The target is a bacterial multi-ubiquitin domain-containing protein, possibly just one domain of it.

Target sequence: MNDHKITILINQTPYHFEQDTLSPQNFRDAVHAPGEYEVWQILKSPDPEGQLPKDDLQVTSEVLIKSGQHYRVVPPGTFGGTDGV

Starting antibody Fv, numbered sequentially along each chain: VH: DVQLQESGPGLVKPSQSLSLTCSVTGYLRYDPFFWNWIRQFPGNKLEWMGYIVVDYDTDYNPSLKNRVSITRDTSKNQFFLKLNSVTAEDTARYYCTRVEDDEAYWGQGTLVTVSA VL: DIVMTQSQKFMSTSVGDRVSITCKASQNLHKSLAWYQQKPGQSPKLLIYSIKNRFTGVPDRFTGSGSGTDFTLTINNMKSEDLADYFCQQSLQVPLTFGAGTKLELK

This is the structural model for those sequences.
Amino acid sequence: MNDHKITILINQTPYHFEQDTLSPQNFRDAVHAPGEYEVWQILKSPDPEGQLPKDDLQVTSEVLIKSGQHYRVVPPGTFGGTDGV
Amino acid sequence: DVQLQESGPGLVKPSQSLSLTCSVTGYLRYDPFFWNWIRQFPGNKLEWMGYIVVDYDTDYNPSLKNRVSITRDTSKNQFFLKLNSVTAEDTARYYCTRVEDDEAYWGQGTLVTVSA
Amino acid sequence: DIVMTQSQKFMSTSVGDRVSITCKASQNLHKSLAWYQQKPGQSPKLLIYSIKNRFTGVPDRFTGSGSGTDFTLTINNMKSEDLADYFCQQSLQVPLTFGAGTKLELK
Repeated sequence: MNDHKITILINQTPYHFEQDTLSPQNFRDAVHAPGEYEVWQILKSPDPEGQLPKDDLQVTSEVLIKSGQHYRVVPPGTFGGTDGV
Repeated sequence: DVQLQESGPGLVKPSQSLSLTCSVTGYLRYDPFFWNWIRQFPGNKLEWMGYIVVDYDTDYNPSLKNRVSITRDTSKNQFFLKLNSVTAEDTARYYCTRVEDDEAYWGQGTLVTVSA
Repeated sequence: DIVMTQSQKFMSTSVGDRVSITCKASQNLHKSLAWYQQKPGQSPKLLIYSIKNRFTGVPDRFTGSGSGTDFTLTINNMKSEDLADYFCQQSLQVPLTFGAGTKLELK
């Protein structure tokens, strides 16, 4: 119990951290993803198929994390950000 | 749309184990989720007991870590609390919950009395 | 463990009043602070998350404020249905912890 403080979901898998901030590279490293992968926080989304809704936020700089948050680390262009959907 | 319901014996003898079931119904968004047990003592104090994520990733309140276990049965959409070696001080209303930043689902709670 | 302190156990109030309930954390929570309302015989219900964001359906007379370690729930124009217990809760790290609660009562 006492060896980590914060648990978040990255690509639907739990990850444990002692620190409360993560950079985009920290997320990629946790899932062993290449540097071009995008990091997204899943917010207020009832999407059972795992597609990002309009309210999700791309993580482009260091963020504060807390237990219970959901993130995705995906290849560039996985979501239609360039089309403005 | 998500509903949680606690069930189990309302009376448990000291030194025995308390076992509760949380049954989950309704729409599930992205999975997995953090499934918690929280209890409320006489006098209204709330204590988080722990959570389970997937079938094996758990965290427990350090005050309870040697007595508590949380497990899950994905085939029945249920998760469980076991609390060993209970005393009268474990008398409380036990809630199962799923809590996100902007969502909170709580069961109605079940009263468990520990008495000889 | 992060200790959450609600220094007032009871507060007497009247319909129409402005009521402020305080909560202090033993360390910086950043924004990971929620408020719950609990009426007799009911489970706790989320009012405010992330210090100041009202949960769906919560009237705008409920406002959250504060930062770091000091937080306040304010009820403007208090109504009789607002008589309840109010708990602050930190969600930054495990173990998740609650304040001891503040009960609003009529004068």

All structures and binding outcomes here are computed predictions, not laboratory measurements.

## Design 1

Heavy-chain D102A is paired with light-chain Q93Y. D102 grazes target K44, and Q93 rests against target K5. Predicted binding improves greatly, making this the incumbent, the design that further substitutions build on.

In a shifted pose, A102 packs against target K44, while Y93 lies against target H4 and D20 and hydrogen-bonds to the latter. The ring plausibly adds packing surface, but either substitution could explain the gain.

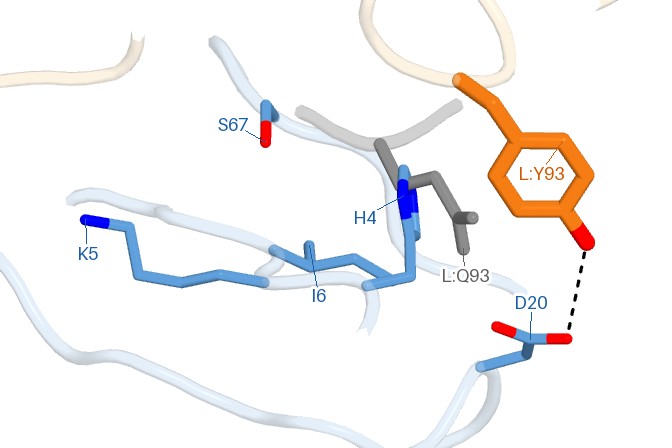
Light-chain Q93Y, with the old side chain gray, the new one orange, and target H4, K5, I6, D20 and S67 blue. Throughout, dashed lines are the polar contacts of just the one model drawn; a bond that most other predictions lack is treated as absent in the text.

## Design 2

Light-chain L92Q replaces a leucine that brushes target L64 and K66. The modelled interface is far worse than the incumbent's, and no reliable pose emerges. Despite its slight contacts, this site may be poorly suited to a polar amide.

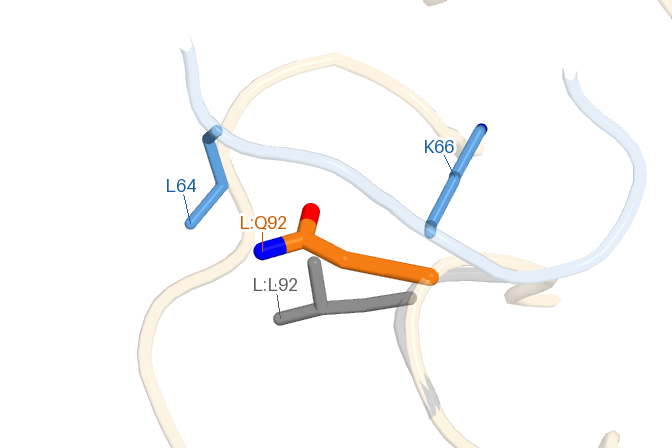
Light-chain L92Q, overlaid on the incumbent's pose near target L64 and K66.

## Design 3

Heavy-chain D55E joins light-chain S91D. D55 has no lasting target contact, while S91 hydrogen-bonds to target K66. With both substitutions, the antibody is expected to bind worse.

D91 forms a salt bridge with target K66, but the pose shifts and light-chain S32 loses its hydrogen bond to that lysine. A new charge pair may not repay the contacts it disturbs.

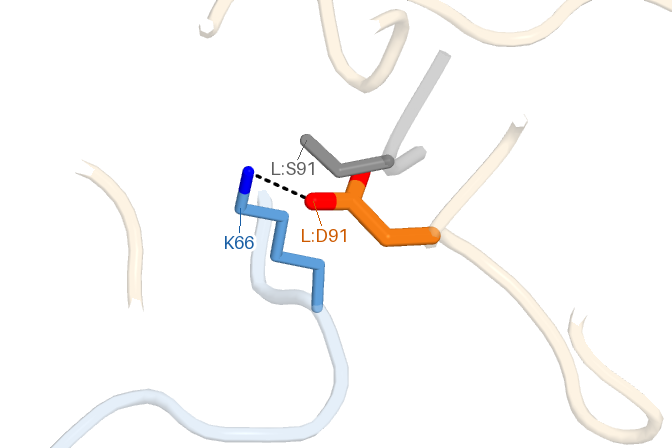
Light-chain S91D beside target K66.

## Design 4

Heavy-chain F33Y/D59Y alters a phenylalanine lying against target S45 and H70 and an aspartate grazing target K5. Predicted binding falls sharply, with no dependable pose. Trading an acid for a bulky ring near a lysine may be costly, though the pair hides each substitution's share.

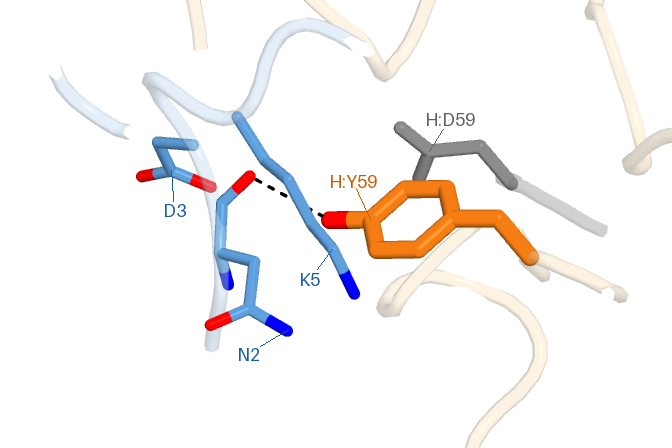
Heavy-chain D59Y with target N2, D3 and K5.

## Design 5

Before heavy-chain P32N/T58K, P32 sits against target L9 and Q12, and the T58 backbone hydrogen-bonds to target K5. The computed interface is worse than the incumbent's.

N32 keeps the L9 contact and hydrogen-bonds to Q12, but the pose moves and K58 makes no steady contact. Repulsion between the new lysine and target K5 is one possible cause.

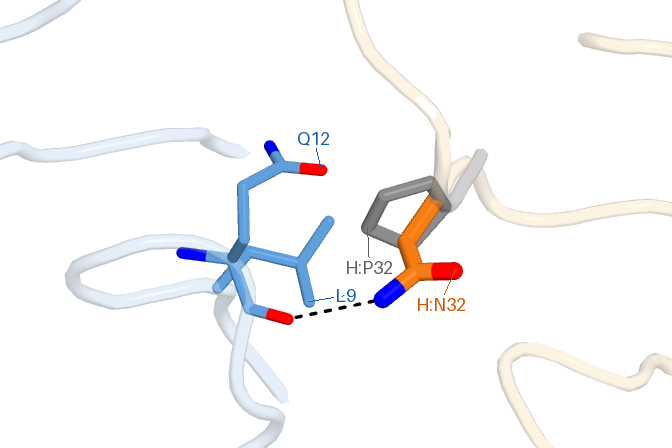
Heavy-chain P32N with target L9 and Q12.

## Design 6

Heavy-chain Y51R/V53F replaces a tyrosine that hydrogen-bonds to target T7 and touches S67, and a valine skimming target L9 and P14. The antibody is predicted to bind far worse and has no convincing placement. Losing the tyrosine's bond or crowding the valine's site could be responsible.

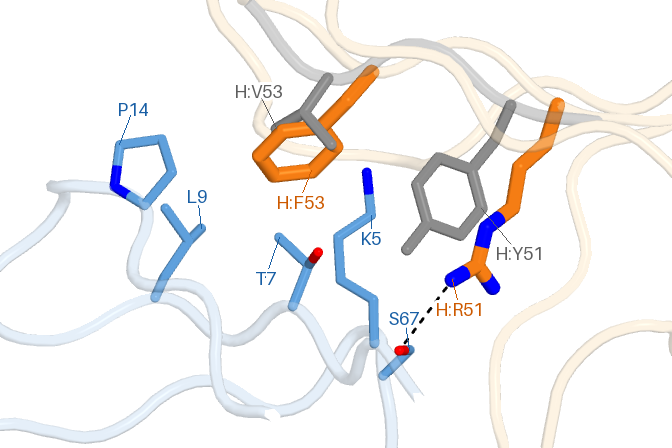
Heavy-chain Y51R/V53F with target K5, T7, L9, P14 and S67.

## Design 7

Light-chain L92I/Y93S changes the leucine near target L64 and K66 and the tyrosine against target H4 and D20. Modelled binding is greatly reduced, and the pose is uncertain. Serine probably cannot replace the ring's packing, though isoleucine's different branching may also matter.

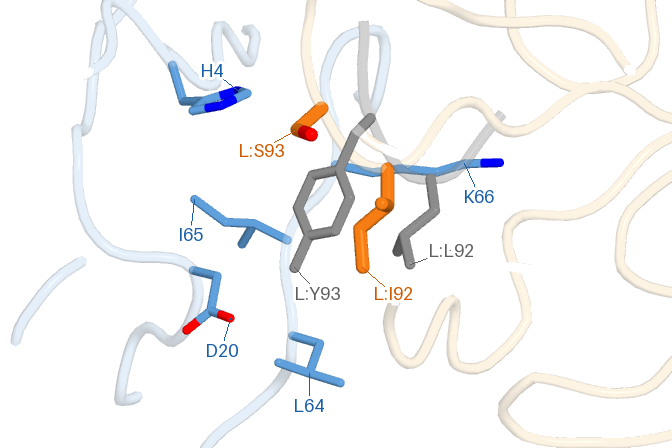
Light-chain L92I/Y93S with target H4, D20, L64, I65 and K66.

## Design 8

Heavy-chain P32L/D57F alters the proline against target L9 and Q12, and an aspartate that touches target P14 and hydrogen-bonds to H16. The predicted interface is far worse than the incumbent's, with no trustworthy pose. Phenylalanine cannot make the aspartate's hydrogen bond, which may account for part of the loss.

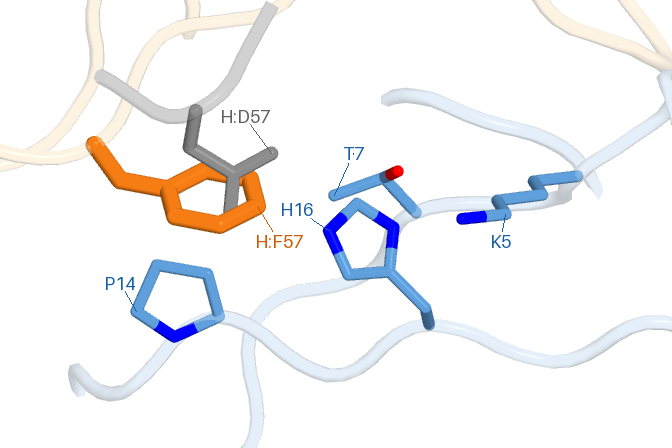
Heavy-chain D57F with target K5, T7, P14 and H16.

## Design 9

Heavy-chain E103Q accompanies light-chain S91W. E103 hydrogen-bonds to the side chain and backbone of target S45, and S91 to target K66. The antibody is expected to bind far worse. No pose is reliable, but tryptophan may be too large for the serine's place.

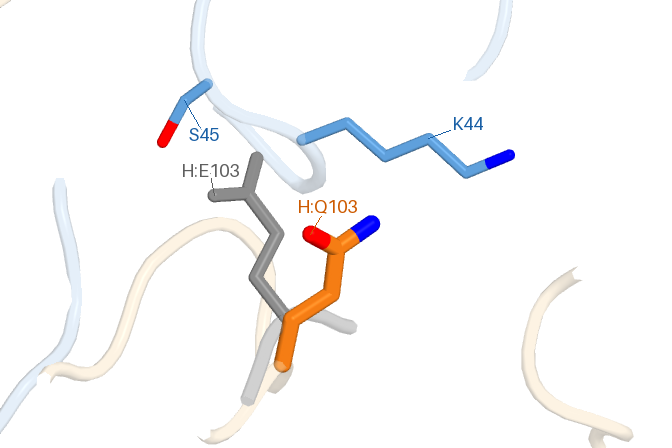
Heavy-chain E103Q, overlaid on the incumbent's pose near target K44 and S45.

## Design 10

Heavy-chain P32L returns, now with light-chain S91R. The proline touches target L9 and Q12, and the serine bonds to target K66. Predicted binding is reduced.

L32 still reaches both of its partners, but R91 only grazes K66, plausibly because the two positive charges repel. That P32L permits a pose here suggests D57F contributes to the collapse in design 8.

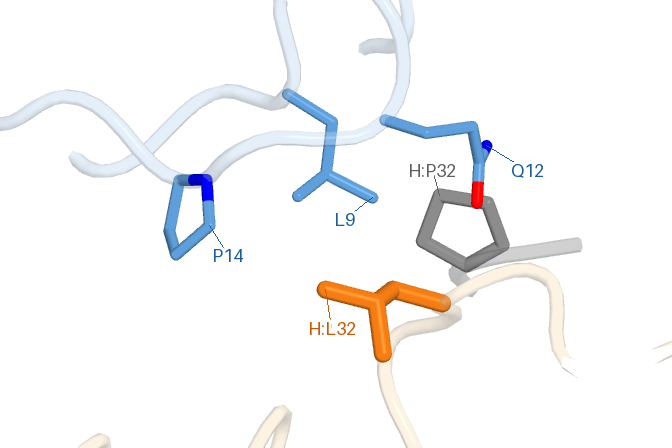
Heavy-chain P32L with target L9, Q12 and P14.

## Design 11

Heavy-chain F34L is combined with light-chain Y93L. F34 covers target T7, L9 and G68, while Y93 engages target H4 and D20. The modelled interface is far poorer than the incumbent's and has no settled pose. Leucine may be a poor stand-in for a flat ring at either site.

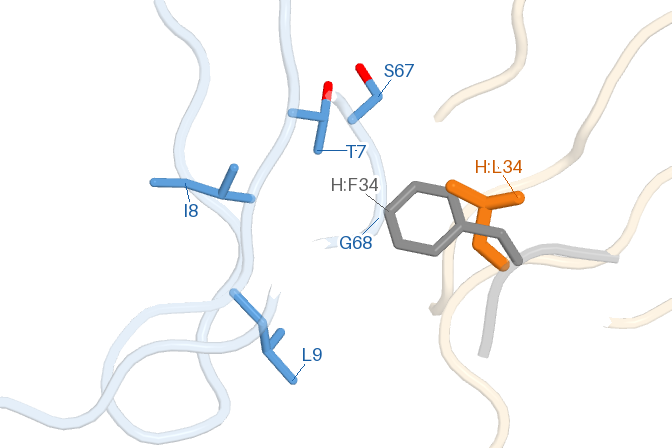
Heavy-chain F34L with target T7, I8, L9, S67 and G68.

## Design 12

Heavy-chain R29L removes an arginine with no steady target contact. The antibody is predicted to bind far worse, without a credible pose. Contacts do not explain this, although the arginine might support the shape of its loop.

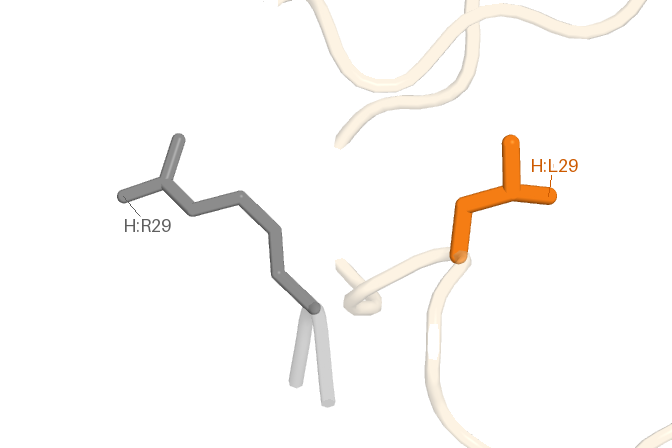
Heavy-chain R29L, overlaid on the incumbent's pose, with no target residue close enough to draw.

## Design 13

Light-chain P95R replaces a CDR-L3 proline that has no lasting contact with the target. Predicted binding improves, and the substitution joins the incumbent.

R95 merely brushes target N2, but the pose shifts. Light-chain L92 now meets target I6, light-chain H30 hydrogen-bonds to target D20, and heavy-chain Y56 reaches target P14, while heavy-chain F33 leaves target S45 and H70. Removing proline's backbone constraint may let the loop settle differently.

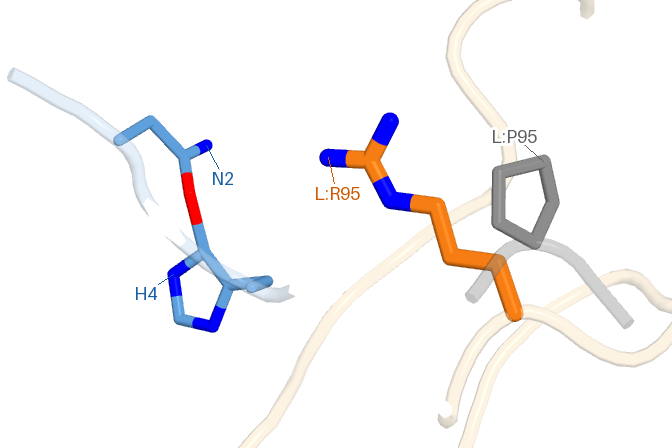
Light-chain P95R near target N2 and H4, with the previous antibody overlaid on the new pose.

## Design 14

Heavy-chain F33Y comes with light-chain V94D. F33 now lacks steady contacts, while V94 touches target T7 and bonds through its backbone to target K5 and S67. The computed interface is better than the incumbent's, so both substitutions carry forward.

D94 keeps the backbone bond to target K5, adds a salt bridge to it, packs along K5 to T7, and hydrogen-bonds to T7 and S67. Light-chain R95 also pairs with target D3. Since Y33 only skims target S45, the aspartate is the likelier contributor, though it is not tested alone.

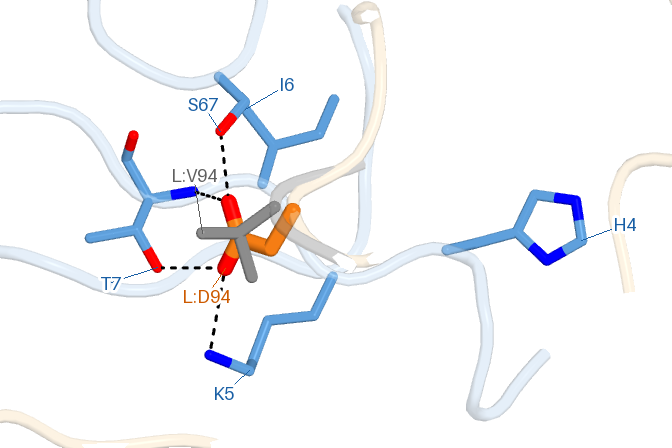
Light-chain V94D with target H4, K5, I6, T7 and S67.

## Design 15

Heavy-chain Y30A trims a tyrosine that just reaches target Q12. The antibody is expected to bind about as well as before, so the incumbent stays. Alanine makes the same faint contact, suggesting that the ring adds little in this pose.

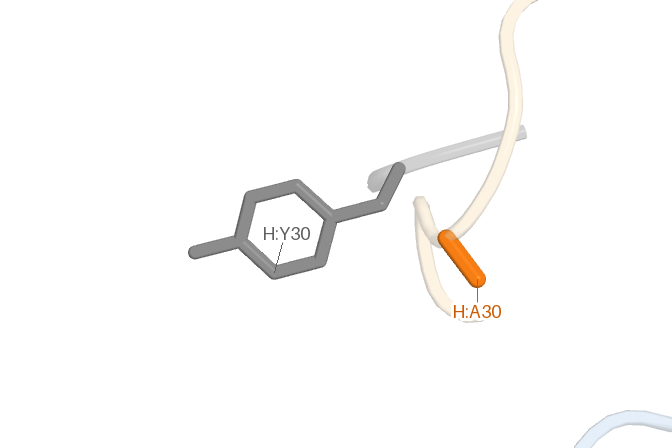
Heavy-chain Y30A, with no target residue close enough to draw.

## Design 16

Light-chain D94S/R95G replaces the residues that form salt bridges with target K5 and D3. Modelled binding drops steeply.

S94 holds target K5 and S67 only through its backbone, and G95 has no steady contact. The two charge pairs probably matter, though glycine may also loosen the loop.

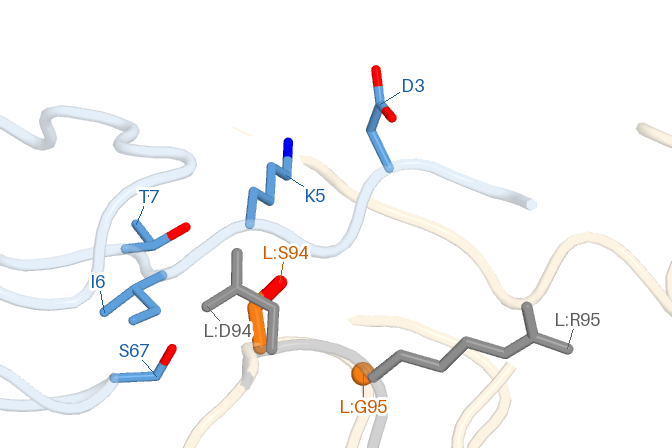
Light-chain D94S/R95G with target D3, K5, I6, T7 and S67.

## Design 17

Heavy-chain F34A is paired with light-chain I51A. F34 lies over target T7, L9 and G68, whereas I51 has no lasting contact. The predicted interface is far worse than the incumbent's, with no reliable pose. Lost ring packing would fit design 11 as well, but neither design isolates position 34.

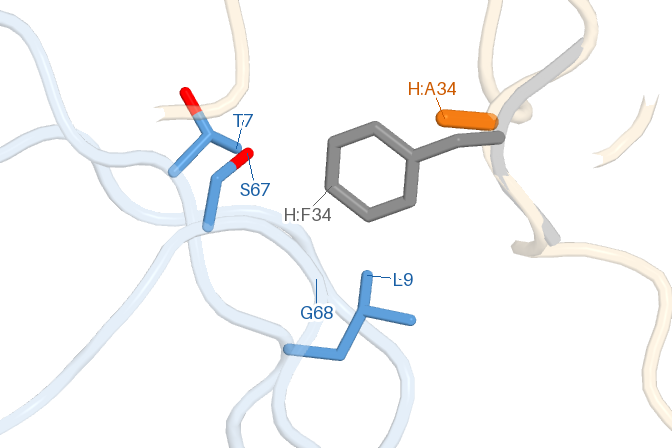
Heavy-chain F34A, overlaid on the incumbent's pose near target T7, L9, S67 and G68.

## What the predictions favor

Design 14 is the best overall and is predicted to bind far better than the starting antibody. It carries heavy-chain F33Y/D102A and light-chain Q93Y/V94D/P95R.

Final sequence: VH: DVQLQESGPGLVKPSQSLSLTCSVTGYLRYDPYFWNWIRQFPGNKLEWMGYIVVDYDTDYNPSLKNRVSITRDTSKNQFFLKLNSVTAEDTARYYCTRVEDAEAYWGQGTLVTVSA VL: DIVMTQSQKFMSTSVGDRVSITCKASQNLHKSLAWYQQKPGQSPKLLIYSIKNRFTGVPDRFTGSGSGTDFTLTINNMKSEDLADYFCQQSLYDRLTFGAGTKLELK

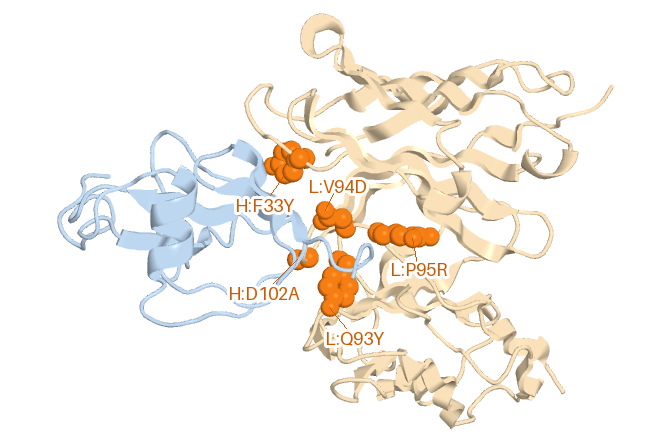
The final complex, with the target pale blue, the antibody pale orange, and side chains that differ from the start as orange spheres.

The predictions favor a light-chain CDR-L3 that complements the target's N-terminal stretch: an aromatic residue at 93 against target H4 and I6, an acid at 94 for target K5, T7 and S67, and arginine at 95 opposite target D3. Around target K66, they favor a small hydrogen-bonding serine at light-chain 91 and leucine at 92. Heavy-chain D101, never varied, supplies a salt bridge to that lysine.

On the heavy chain, the favored design keeps compact P32 and aromatic F34 over target L9, Y51 hydrogen-bonded to target K5 and T7, and the acids D57 and D59 facing target H16 and K5, respectively. Most of this evidence comes from paired substitutions, so individual preferences remain inferences.

The predictions argue against shrinking the rings at heavy-chain 34 or light-chain 93, adding charge or bulk at light-chain 91, placing glutamine at light-chain 92, or stripping the charges from light-chain 94 and 95. Sparse contact does not make a residue safe to change: heavy-chain Y30 tolerates alanine, but heavy-chain R29 does not tolerate leucine.